Mutating a minibinder against a putative nitroreductase

The target is the putative nitroreductase TM1586 domain-containing protein from Eubacteriales.

Target sequence: MTTLETLFSPMQKEKLRQAALVRTSCRSFAGAPDTAAFAALSYVVGRCALPGARLVLTPVDESLFTGTILGMGRITGCKMAAVVIACGTEALCRVNAGILGEAFVLEATALGLGTCWVSGTYRRKQIRLPMQENETLLAVIAVGVPEKPLQAPENRRRKPLDKLMNAVPADGMMLDVAKLVQIAPSAMNMQPWRMEALPGAFALTISDRALLDGGIALCHAELALRGVHRWVYSAAHGGITAVAQGKFVP

Starting binder: MISAAEYFYNSPNLSDEEIDEKMIEYLEELLEEFKENGEEEFVKIVERALELAKKGEDELEKEFLPFEYD

This is the structural model for those sequences.
Amino acid sequence: MTTLETLFSPMQKEKLRQAALVRTSCRSFAGAPDTAAFAALSYVVGRCALPGARLVLTPVDESLFTGTILGMGRITGCKMAAVVIACGTEALCRVNAGILGEAFVLEATALGLGTCWVSGTYRRKQIRLPMQENETLLAVIAVGVPEKPLQAPENRRRKPLDKLMNAVPADGMMLDVAKLVQIAPSAMNMQPWRMEALPGAFALTISDRALLDGGIALCHAELALRGVHRWVYSAAHGGITAVAQGKFVP
Amino acid sequence: MISAAEYFYNSPNLSDEEIDEKMIEYLEELLEEFKENGEEEFVKIVERALELAKKGEDELEKEFLPFEYD
């Protein structure tokens, strides 16, 4: 059984932390991943597993992305997407789907590929996959060769840390965690998560109204945590509190 | 505030027009919550987006970039 704290090796965490620094949403693609990249992404999809969530790689075309209001969700040149599926109705299924999807985004980014989360402006009818009655399409992730090479953004438009957490750590691993969560993608760039750094613990509060985005943030948090720890999930008012507890390495 | 994924998850067979209509409704709901929470930057962006959408504009300007998954 795979858990968030066992999902990545230390070497993968370093690779994916670096990918997170250069990841931006790519909406203009030059084509599908080549054969080697496709094989690598297929391996990621087959290996990355968490309870109640799954990813499926599928060929697509631009007609999937005709979200026409103000050009929102418009994507050109995309020939491949990862479909993000919750396998059940529990809140944790949607959180785990966000974790898996973001892990996929960062693995693709590490291969030099562009990605883009799309959760509202895609034609669900065009996703023709075998699905169980308890499964829900949550989002798709466009993936492929970016038309312009990936580069680290100098300034992301993000809320300052003191709006995302009560007390911002002055330095150390917990500051690193907060900063990596701060750059996580979110729907409408709403950044709907709150963090807290405590002695021997890191907590993320996830609203029932933003579970997928919460999972994306948890993926980033895990990538920045160092040391032996476990994630404990508990019911919170209107959502979930996820707490990483353990012996962290400075 | 409700994420787009949560807002749209029970909408498997919407037409293009219905998707646009549901997106406008979503933006209106977000606008009210942003106002209540004092999120001034998002209020400006969403008010402008709604204005343009109701006029039927198709605009890919930089002012909408913080608005999407980034």
């Amino acid at each position: 059984m795979t858990t968030l704290e066992t999902l990545f090796s230390p070497m993968q965490k370093e690779k994916l932390r670096q990918a997170a620094l250069v990841r931006t949403s790519c909406r203009s693609f030059a084509g599908a991943p080549d054969t080697a990249a496709f094989a690598a992404l297929s391996y990621v999809v087959g290996r990355c597993a968490l309870p109640g969530a799954r990813l499926v790689l599928t060929p697509v075309d631009e007609s999937l992305f005709t979200g026409t209001i103000l050009g929102m969700g418009r994507i050109t040149g995309c020939k491949m997407a990862a479909v993000v599926i919750a396998c059940g109705t529990e809140a944790l299924c949607r959180v785990n789907a966000g974790i898996l999807g973001e892990a996929f985004v960062l693995e693709a980014t590490a291969l030099g590929l562009g990605t883009c989360w799309v959760s509202g402006t895609y034609r669900r009818k065009q996703i023709r996959l075998p699905m169980q009655e308890n499964e829900t399409l949550l989002a798709v992730i466009a993936v492929g060769v970016p038309e312009k090479p990936l580069q680290a953004p100098e300034n992301r438009r993000r809320k300052p840390l003191d709006k995302l957490m009560n007390a911002v750590p002055a330095d150390g691993m917990m500051l690193d965690v907060a900063k990596l969560v701060q750059i996580a993608p979110s729907a409408m760039n709403m950044q709907p998560w709150r963090m807290e750094a405590l002695p021997g613990a890191f907590a993320l509060t996830i609203s029932d109204r933003a579970l997928l985005d919460g999972g994306i943030a948890l993926c980033h948090a895990e990538l920045a945590l160092r040391g032996v720890h476990r994630w404990v999930y508990s019911a919170a008012h209107g959502g979930i509190t996820a707490v990483a507890q353990g012996k962290f390495v400075p | 505030m409700i994420s787009a994924a949560e807002y749209f998850y029970n909408s498997p067979n919407l037409s293009d027009e219905e998707i646009d209509e549901k997106m406008i409704e979503y933006l209106e709901e977000l606008l009210e919550e942003f106002k209540e929470n004092g999120e001034e930057e998002f209020v400006k962006i969403v008010e402008r987006a709604l204005e343009l959408a109701k006029k039927g504009e198709d605009e890919l300007e930089k002012e909408f970039l913080p608005f999407e998954y980034d």

All structures and outcomes here are computed, with no affinity measurement behind them.

Round 1 gives the binder L30M, L52F and E57D, which together are predicted to diminish binding sharply. In the starting design, Leu30 in helix 2 rests against the target's Met188 and Met190, while Leu52 in helix 3 meets the target's Leu70 and Glu57 in helix 4 grazes it. The variant cannot be placed reliably, so no single mutation can be blamed. The starting design remains the incumbent.

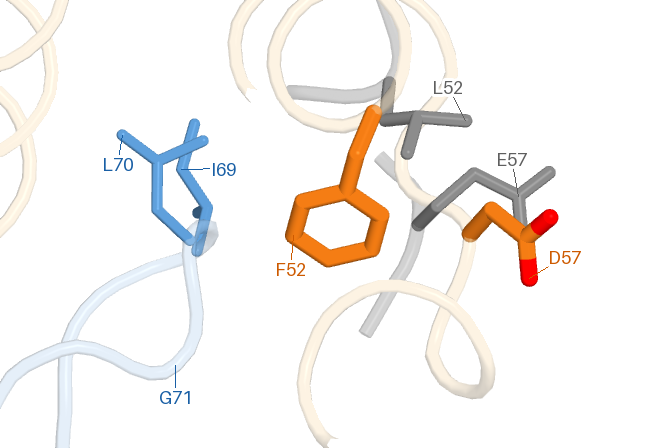
L52F and E57D near target Ile69, Leu70 and Gly71, with old side chains gray, new ones orange and target residues blue. These views use one predicted model apiece and draw its polar contacts as dashes; only those that persist from model to model count as bonds in the text.

Round 2 combines A5M, L30H and D70G and is expected to hurt badly. The binder's Ala5, in helix 1, sits against the target's Leu212, and its terminal Asp70 forms a salt bridge with the target's Arg158. Glycine cannot make that bridge, and histidine is a polar substitute for Leu30 beside the target's methionines. Either could matter, but there is no trustworthy pose to check.

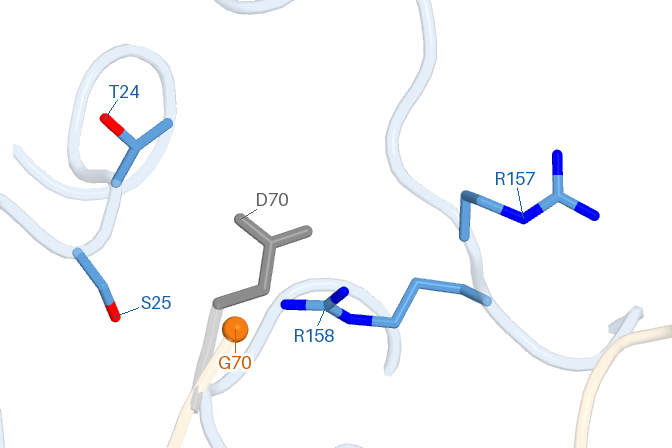
D70G with target Thr24, Ser25, Arg157 and Arg158.

Round 3 tries E57Y alone, and the variant is predicted to bind far more weakly. Glu57 only brushes the target's Leu70, and the tyrosine version finds no dependable pose. So faint an original contact does not explain the drop.

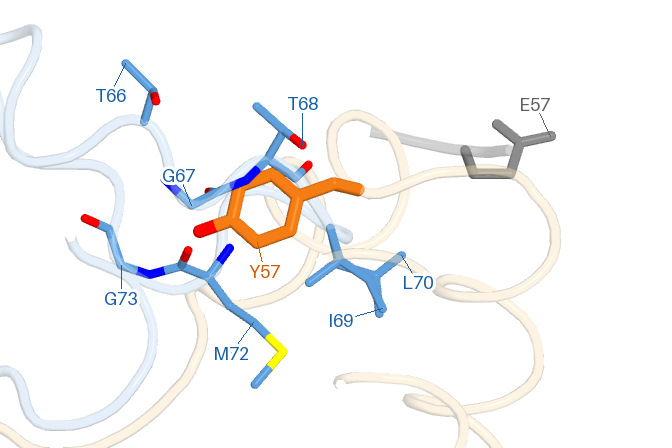
E57Y overlaid on the earlier pose, near target Gly67, Thr68, Ile69 and Leu70.

In round 4, F42K is predicted to boost binding. Phe42, in helix 3, hardly reaches the target loop from Met188 to Met190, whereas lysine hydrogen bonds to the backbone of the target's Asn189. A long, flexible donor plausibly suits this spot better than an underused ring. The binder's Asp20 also trades a hydrogen bond to target Thr68 for a salt bridge with target Arg123, so the benefit may not be purely local. This becomes the incumbent.

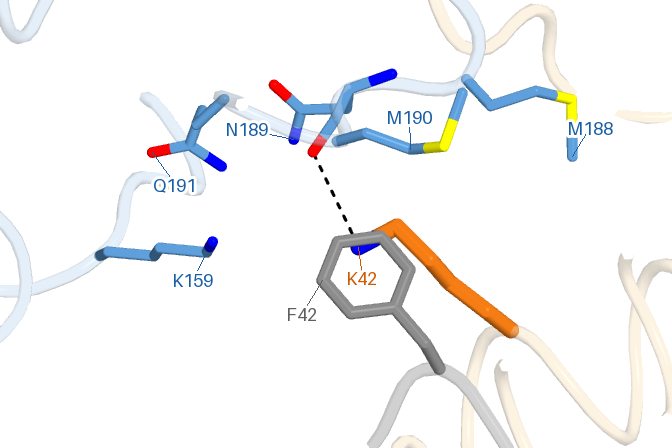
F42K with target Met188, Asn189 and Met190.

Round 5 adds E57Y to the Lys42 design and is again expected to hurt severely. Glu57 has no consistent target partner here, and the variant's placement is uncertain, leaving the cause unclear.

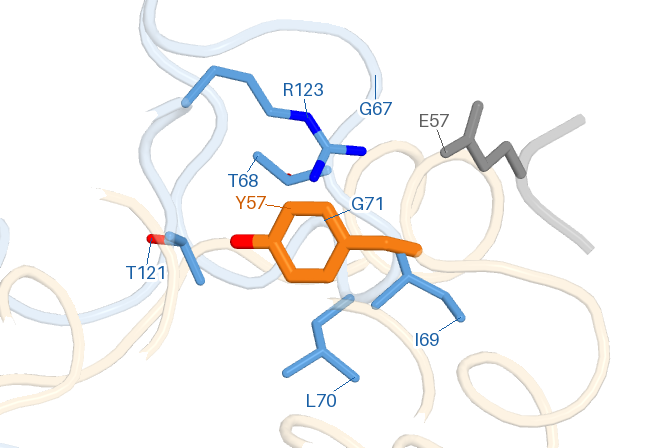
E57Y overlaid on the earlier pose, near target Ile69, Leu70, Thr121 and Arg123.

With F34M in round 6, predicted binding is essentially unchanged. Phe34, in helix 2, lies against the target's Met190, which methionine only skims. The binder's Glu68 also loses its backbone hydrogen bond with the target's Asn189. Neither contact appears decisive, and the incumbent keeps Phe34.

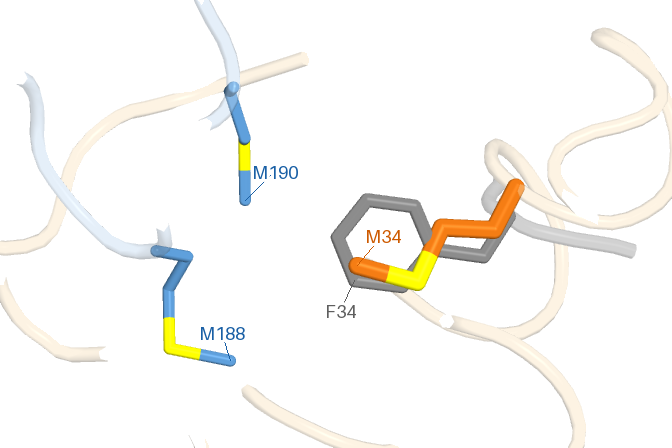
F34M with target Met188 and Met190.

Round 7 brings L60E, P66M and F67Y, for a large predicted loss of binding. Leu60, in helix 4, contacts the target's Leu70. In the binder's tail, Pro66 has no regular partner and Phe67 lightly touches the target's Arg27 and Arg74. A charge beside the target's leucine could be costly, but with no reliable pose and the tail also altered, that is a guess.

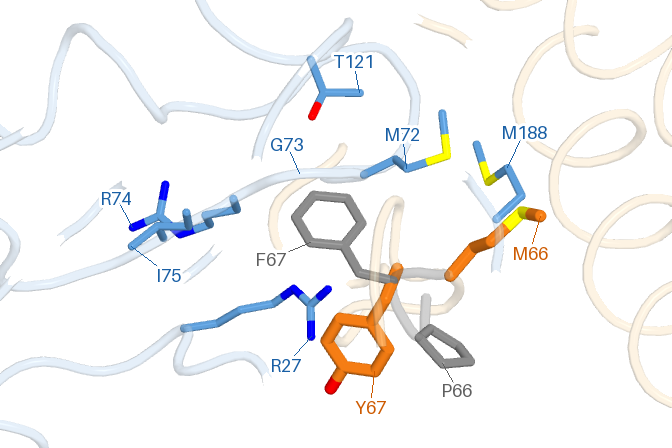
F67Y and P66M near target Arg27, Met72, Arg74 and Met188.

The D16Y, E29S and E57D variant of round 8 is predicted to bind much more weakly. Of these binder positions, only Asp16 in helix 2 steadily contacts the target, at Arg123. Removing an acid next to that arginine is a reasonable suspect, though the variant yields no credible complex and nothing isolates it.

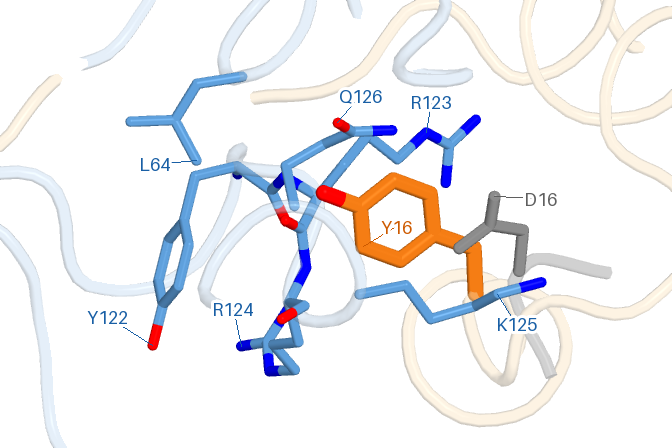
D16Y overlaid on the earlier pose, near target Arg123, Arg124 and Lys125.

Round 9, E68L, is expected to make little difference. In the binder's tail, Glu68 makes a backbone-to-backbone hydrogen bond with the target's Asn189. Leucine instead leans on the target's Arg27, and the binder's Ala53 picks up target Leu70. The exchanges may roughly cancel, and Glu68 stays.

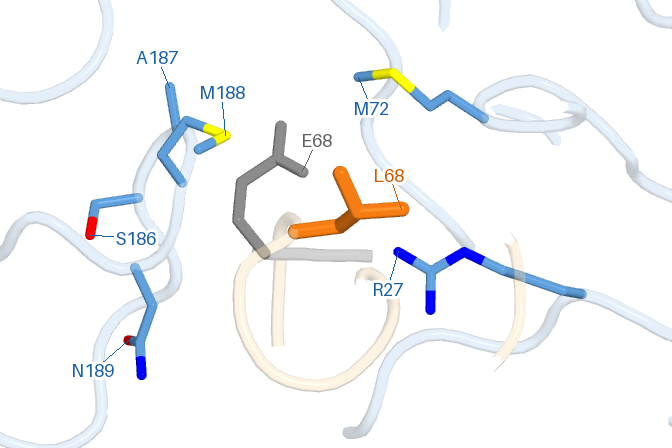
E68L with target Arg27, Met188 and Asn189.

Round 10 introduces P12E, and this design is predicted to bind more tightly. Pro12, in the loop after helix 1, has no lasting contact with the target. Glutamate reaches the target strand at Thr136 and Leu137 and hydrogen bonds to the latter's backbone, while the binder's Ser11 gains a hydrogen bond to target Arg124. The new contacts could be responsible, as could freeing the loop from proline's restricted geometry. Glu12 joins Lys42 in the incumbent.

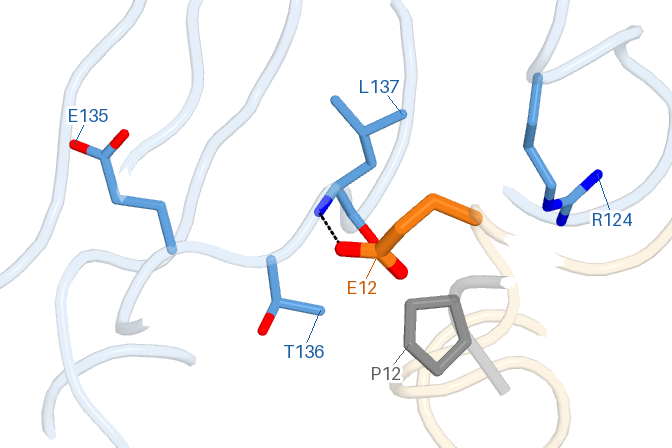
P12E with target Arg124, Thr136 and Leu137.

Round 11 puts E57Y on this incumbent, where it is predicted to diminish binding greatly. Glu57 is in marginal contact with the target's Leu70, and the tyrosine variant once more has no well-defined pose. The contacts offer no explanation.

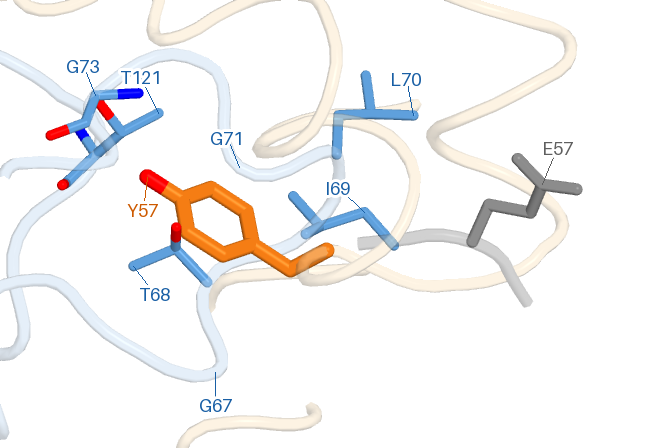
E57Y overlaid on the earlier pose, near target Gly67, Ile69 and Leu70.

D20N, in round 12, is expected to hurt a great deal. Asp20, in helix 2, touches the target's Ile69 and forms a salt bridge with its Arg123. Asparagine keeps the Ile69 contact but loses the bridge, and the binder's Asp16 also parts from that arginine. Because the two side chains are nearly the same size and shape, the missing charge is the likely cause.

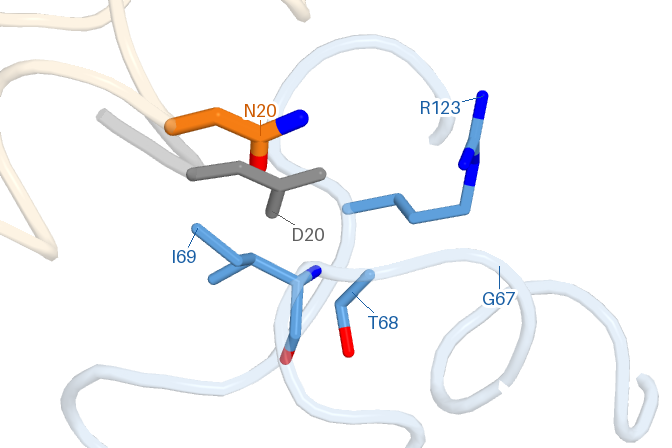
D20N with target Ile69 and Arg123.

Round 13 makes A5D, and binding is predicted to be far weaker. Aspartate still meets the target's Leu212, as alanine does, but the binder's Glu6 loses both its packing and its hydrogen bond with target Leu211, and its Tyr9 leaves target Leu138. A new hydrogen bond from the binder's Ser3 to the backbone of target Arg209 does not compensate. A carboxylate against a hydrophobic side chain probably unsettles the seating of helix 1.

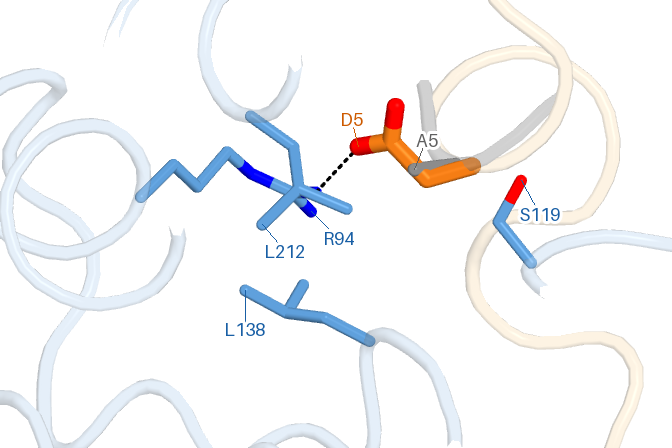
A5D with target Arg94, Leu138 and Leu212.

Round 14 groups E6F, S15G and L60F, which are predicted to diminish binding heavily. The binder's Glu6 forms a salt bridge with the target's Arg94 and hydrogen bonds to the target backbone at Leu211 and Leu212, none of which a phenyl ring can do. Ser15 only grazes target Lys125, while Leu60 meets target Met72 and shares a backbone hydrogen bond with target Leu70. Losing Glu6 is a plausible cause, but the pose is unresolved and the effects cannot be separated.

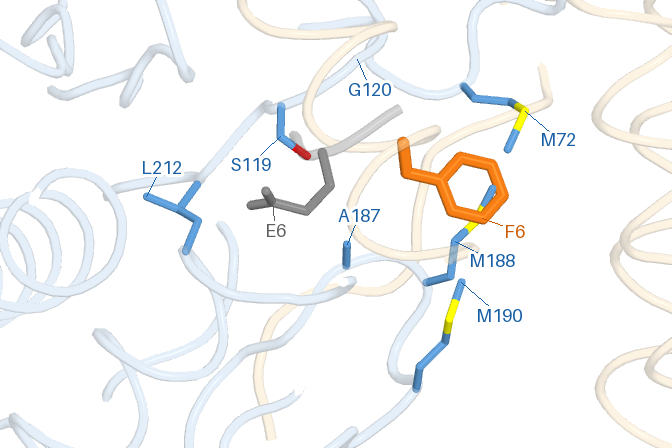
E6F overlaid on the earlier pose, near target Ser119, Ala187 and Leu212.

Round 15 reverses a charge with E12K, and predicted binding holds about level. Lysine gives up glutamate's contacts with the target's Thr136 and Leu137 and only brushes its Arg124 and Met131. This suggests that the gain in round 10 owes more to removing proline than to glutamate's particular contacts. The incumbent retains Glu12.

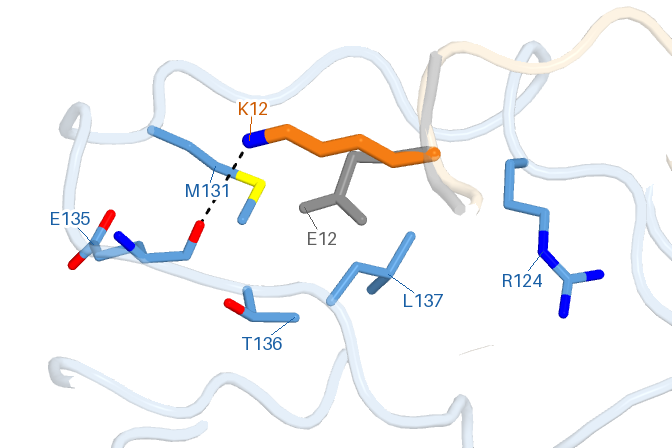
E12K with target Arg124, Met131, Thr136 and Leu137.

Round 16 combines A4P, E57Y and L60A, and the set is expected to help. Pro4, at the start of helix 1 where proline is often comfortable, keeps alanine's contact with the target's Ser119 and adds its Ala187. Where Glu57 just reached target Leu70, Tyr57 lies along target Gly67, Thr68 and Ile69 and hydrogen bonds to the Gly67 backbone. Ala60 gives up leucine's contacts for a light touch on target Ile69 and Leu70. Elsewhere the binder's Leu27 gains target Leu70, while its Lys42 loses the bond to target Asn189.

E57Y alone is strongly unfavorable on this same background, so its effect evidently depends on one or both companions. Shrinking position 60, a turn away on helix 4, may let the helix settle with the ring against the target, but no variant separates that from A4P. All three are carried into the new incumbent.

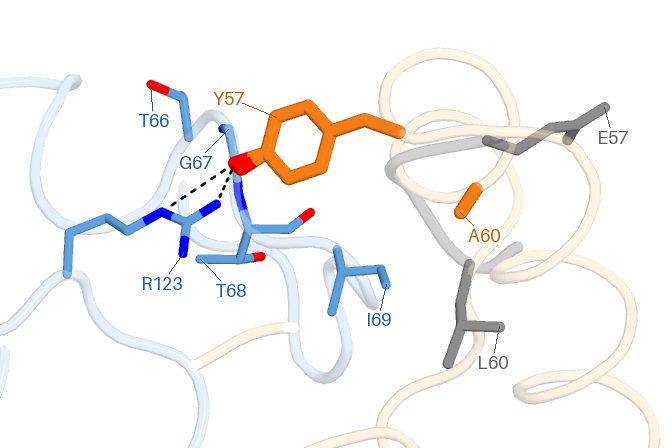
E57Y and L60A near target Gly67, Thr68 and Ile69, with the old binder overlaid on the new pose.

Round 17 applies D20N to this design, which is then predicted to bind much more weakly. As before, asparagine holds on to the target's Ile69 but loses the salt bridge with its Arg123. The binder's Asp16 and Ile19 also let go of target Arg123 and Arg124, respectively. A second background thus points to the importance of this charge.

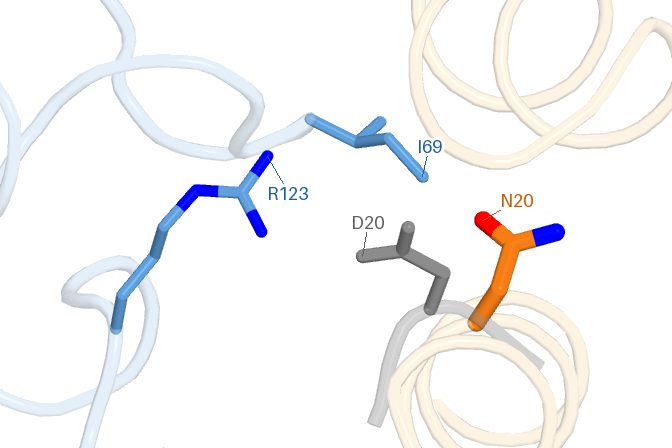
D20N with target Ile69 and Arg123.

In round 18, E6Y, D16Y and A49I are expected to hurt substantially. They remove the binder's Glu6, which hydrogen bonds to the target backbone at Leu211 and Leu212, and its Asp16, now salt-bridged to target Arg123. They also enlarge Ala49, in helix 3, which is just within reach of target Leu70. Lost polar contacts or crowding could be at fault, but no reliable pose emerges to decide.

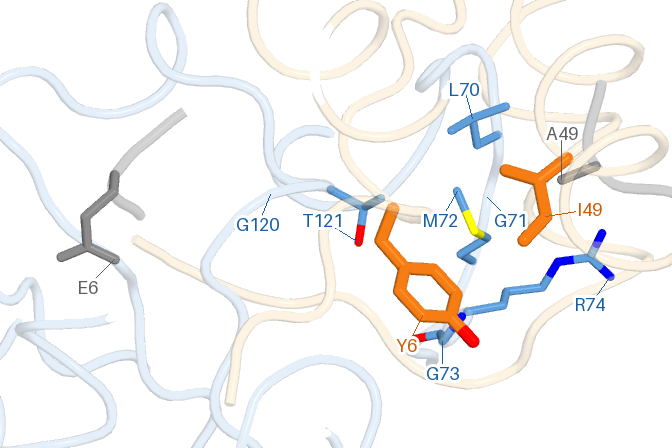
E6Y and A49I overlaid on the earlier pose, near target Leu70, Met72 and Gly120.

The best design overall is the one from round 16, carrying A4P, P12E, F42K, E57Y and L60A. It is predicted to bind far more tightly than the start, with a confidently modelled interface.

Final binder: MISPAEYFYNSENLSDEEIDEKMIEYLEELLEEFKENGEEEKVKIVERALELAKKGYDEAEKEFLPFEYD

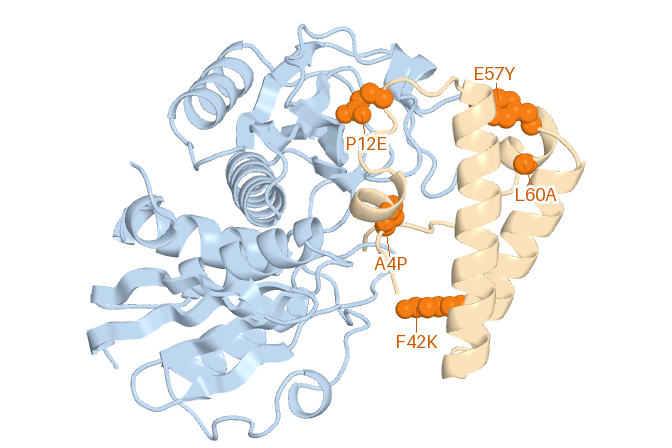
The whole final complex, with the target pale blue, the binder pale orange and side chains that differ from the start as orange spheres.

The predictions most clearly favor an acid at binder position 20, facing the target's Arg123, with Asp16 alongside it. In helix 1 they favor alanine over aspartate at position 5, against the target's Leu212. Glu6 is worth keeping for its hydrogen bonds to the target backbone, although it and Asp16 are only replaced in combinations. Position 12 does better with glutamate or lysine than with proline, and position 42 prefers lysine to phenylalanine, even though its hydrogen bond does not persist.

The target loop around Ile69 and Leu70 is covered by mostly hydrophobic binder side chains, including Met23, Ile24, Leu27 and Phe64. Tyr57 is favored there only in the company of Pro4 and Ala60. The binder's Leu30 and Phe34 meet the target's Met188, with methionine tolerated at 34. In the tail, Tyr69 nestles against target Trp117 and Pro185 and hydrogen bonds to target Ser119 and Asp213, while Asp70 pairs with target Arg158, though neither is tested alone. The changes to avoid, on these predictions, are neutralizing Asp20, putting an acid at position 5 and adding Tyr57 by itself, with caution also due for aromatic replacements of Glu6 or Asp16.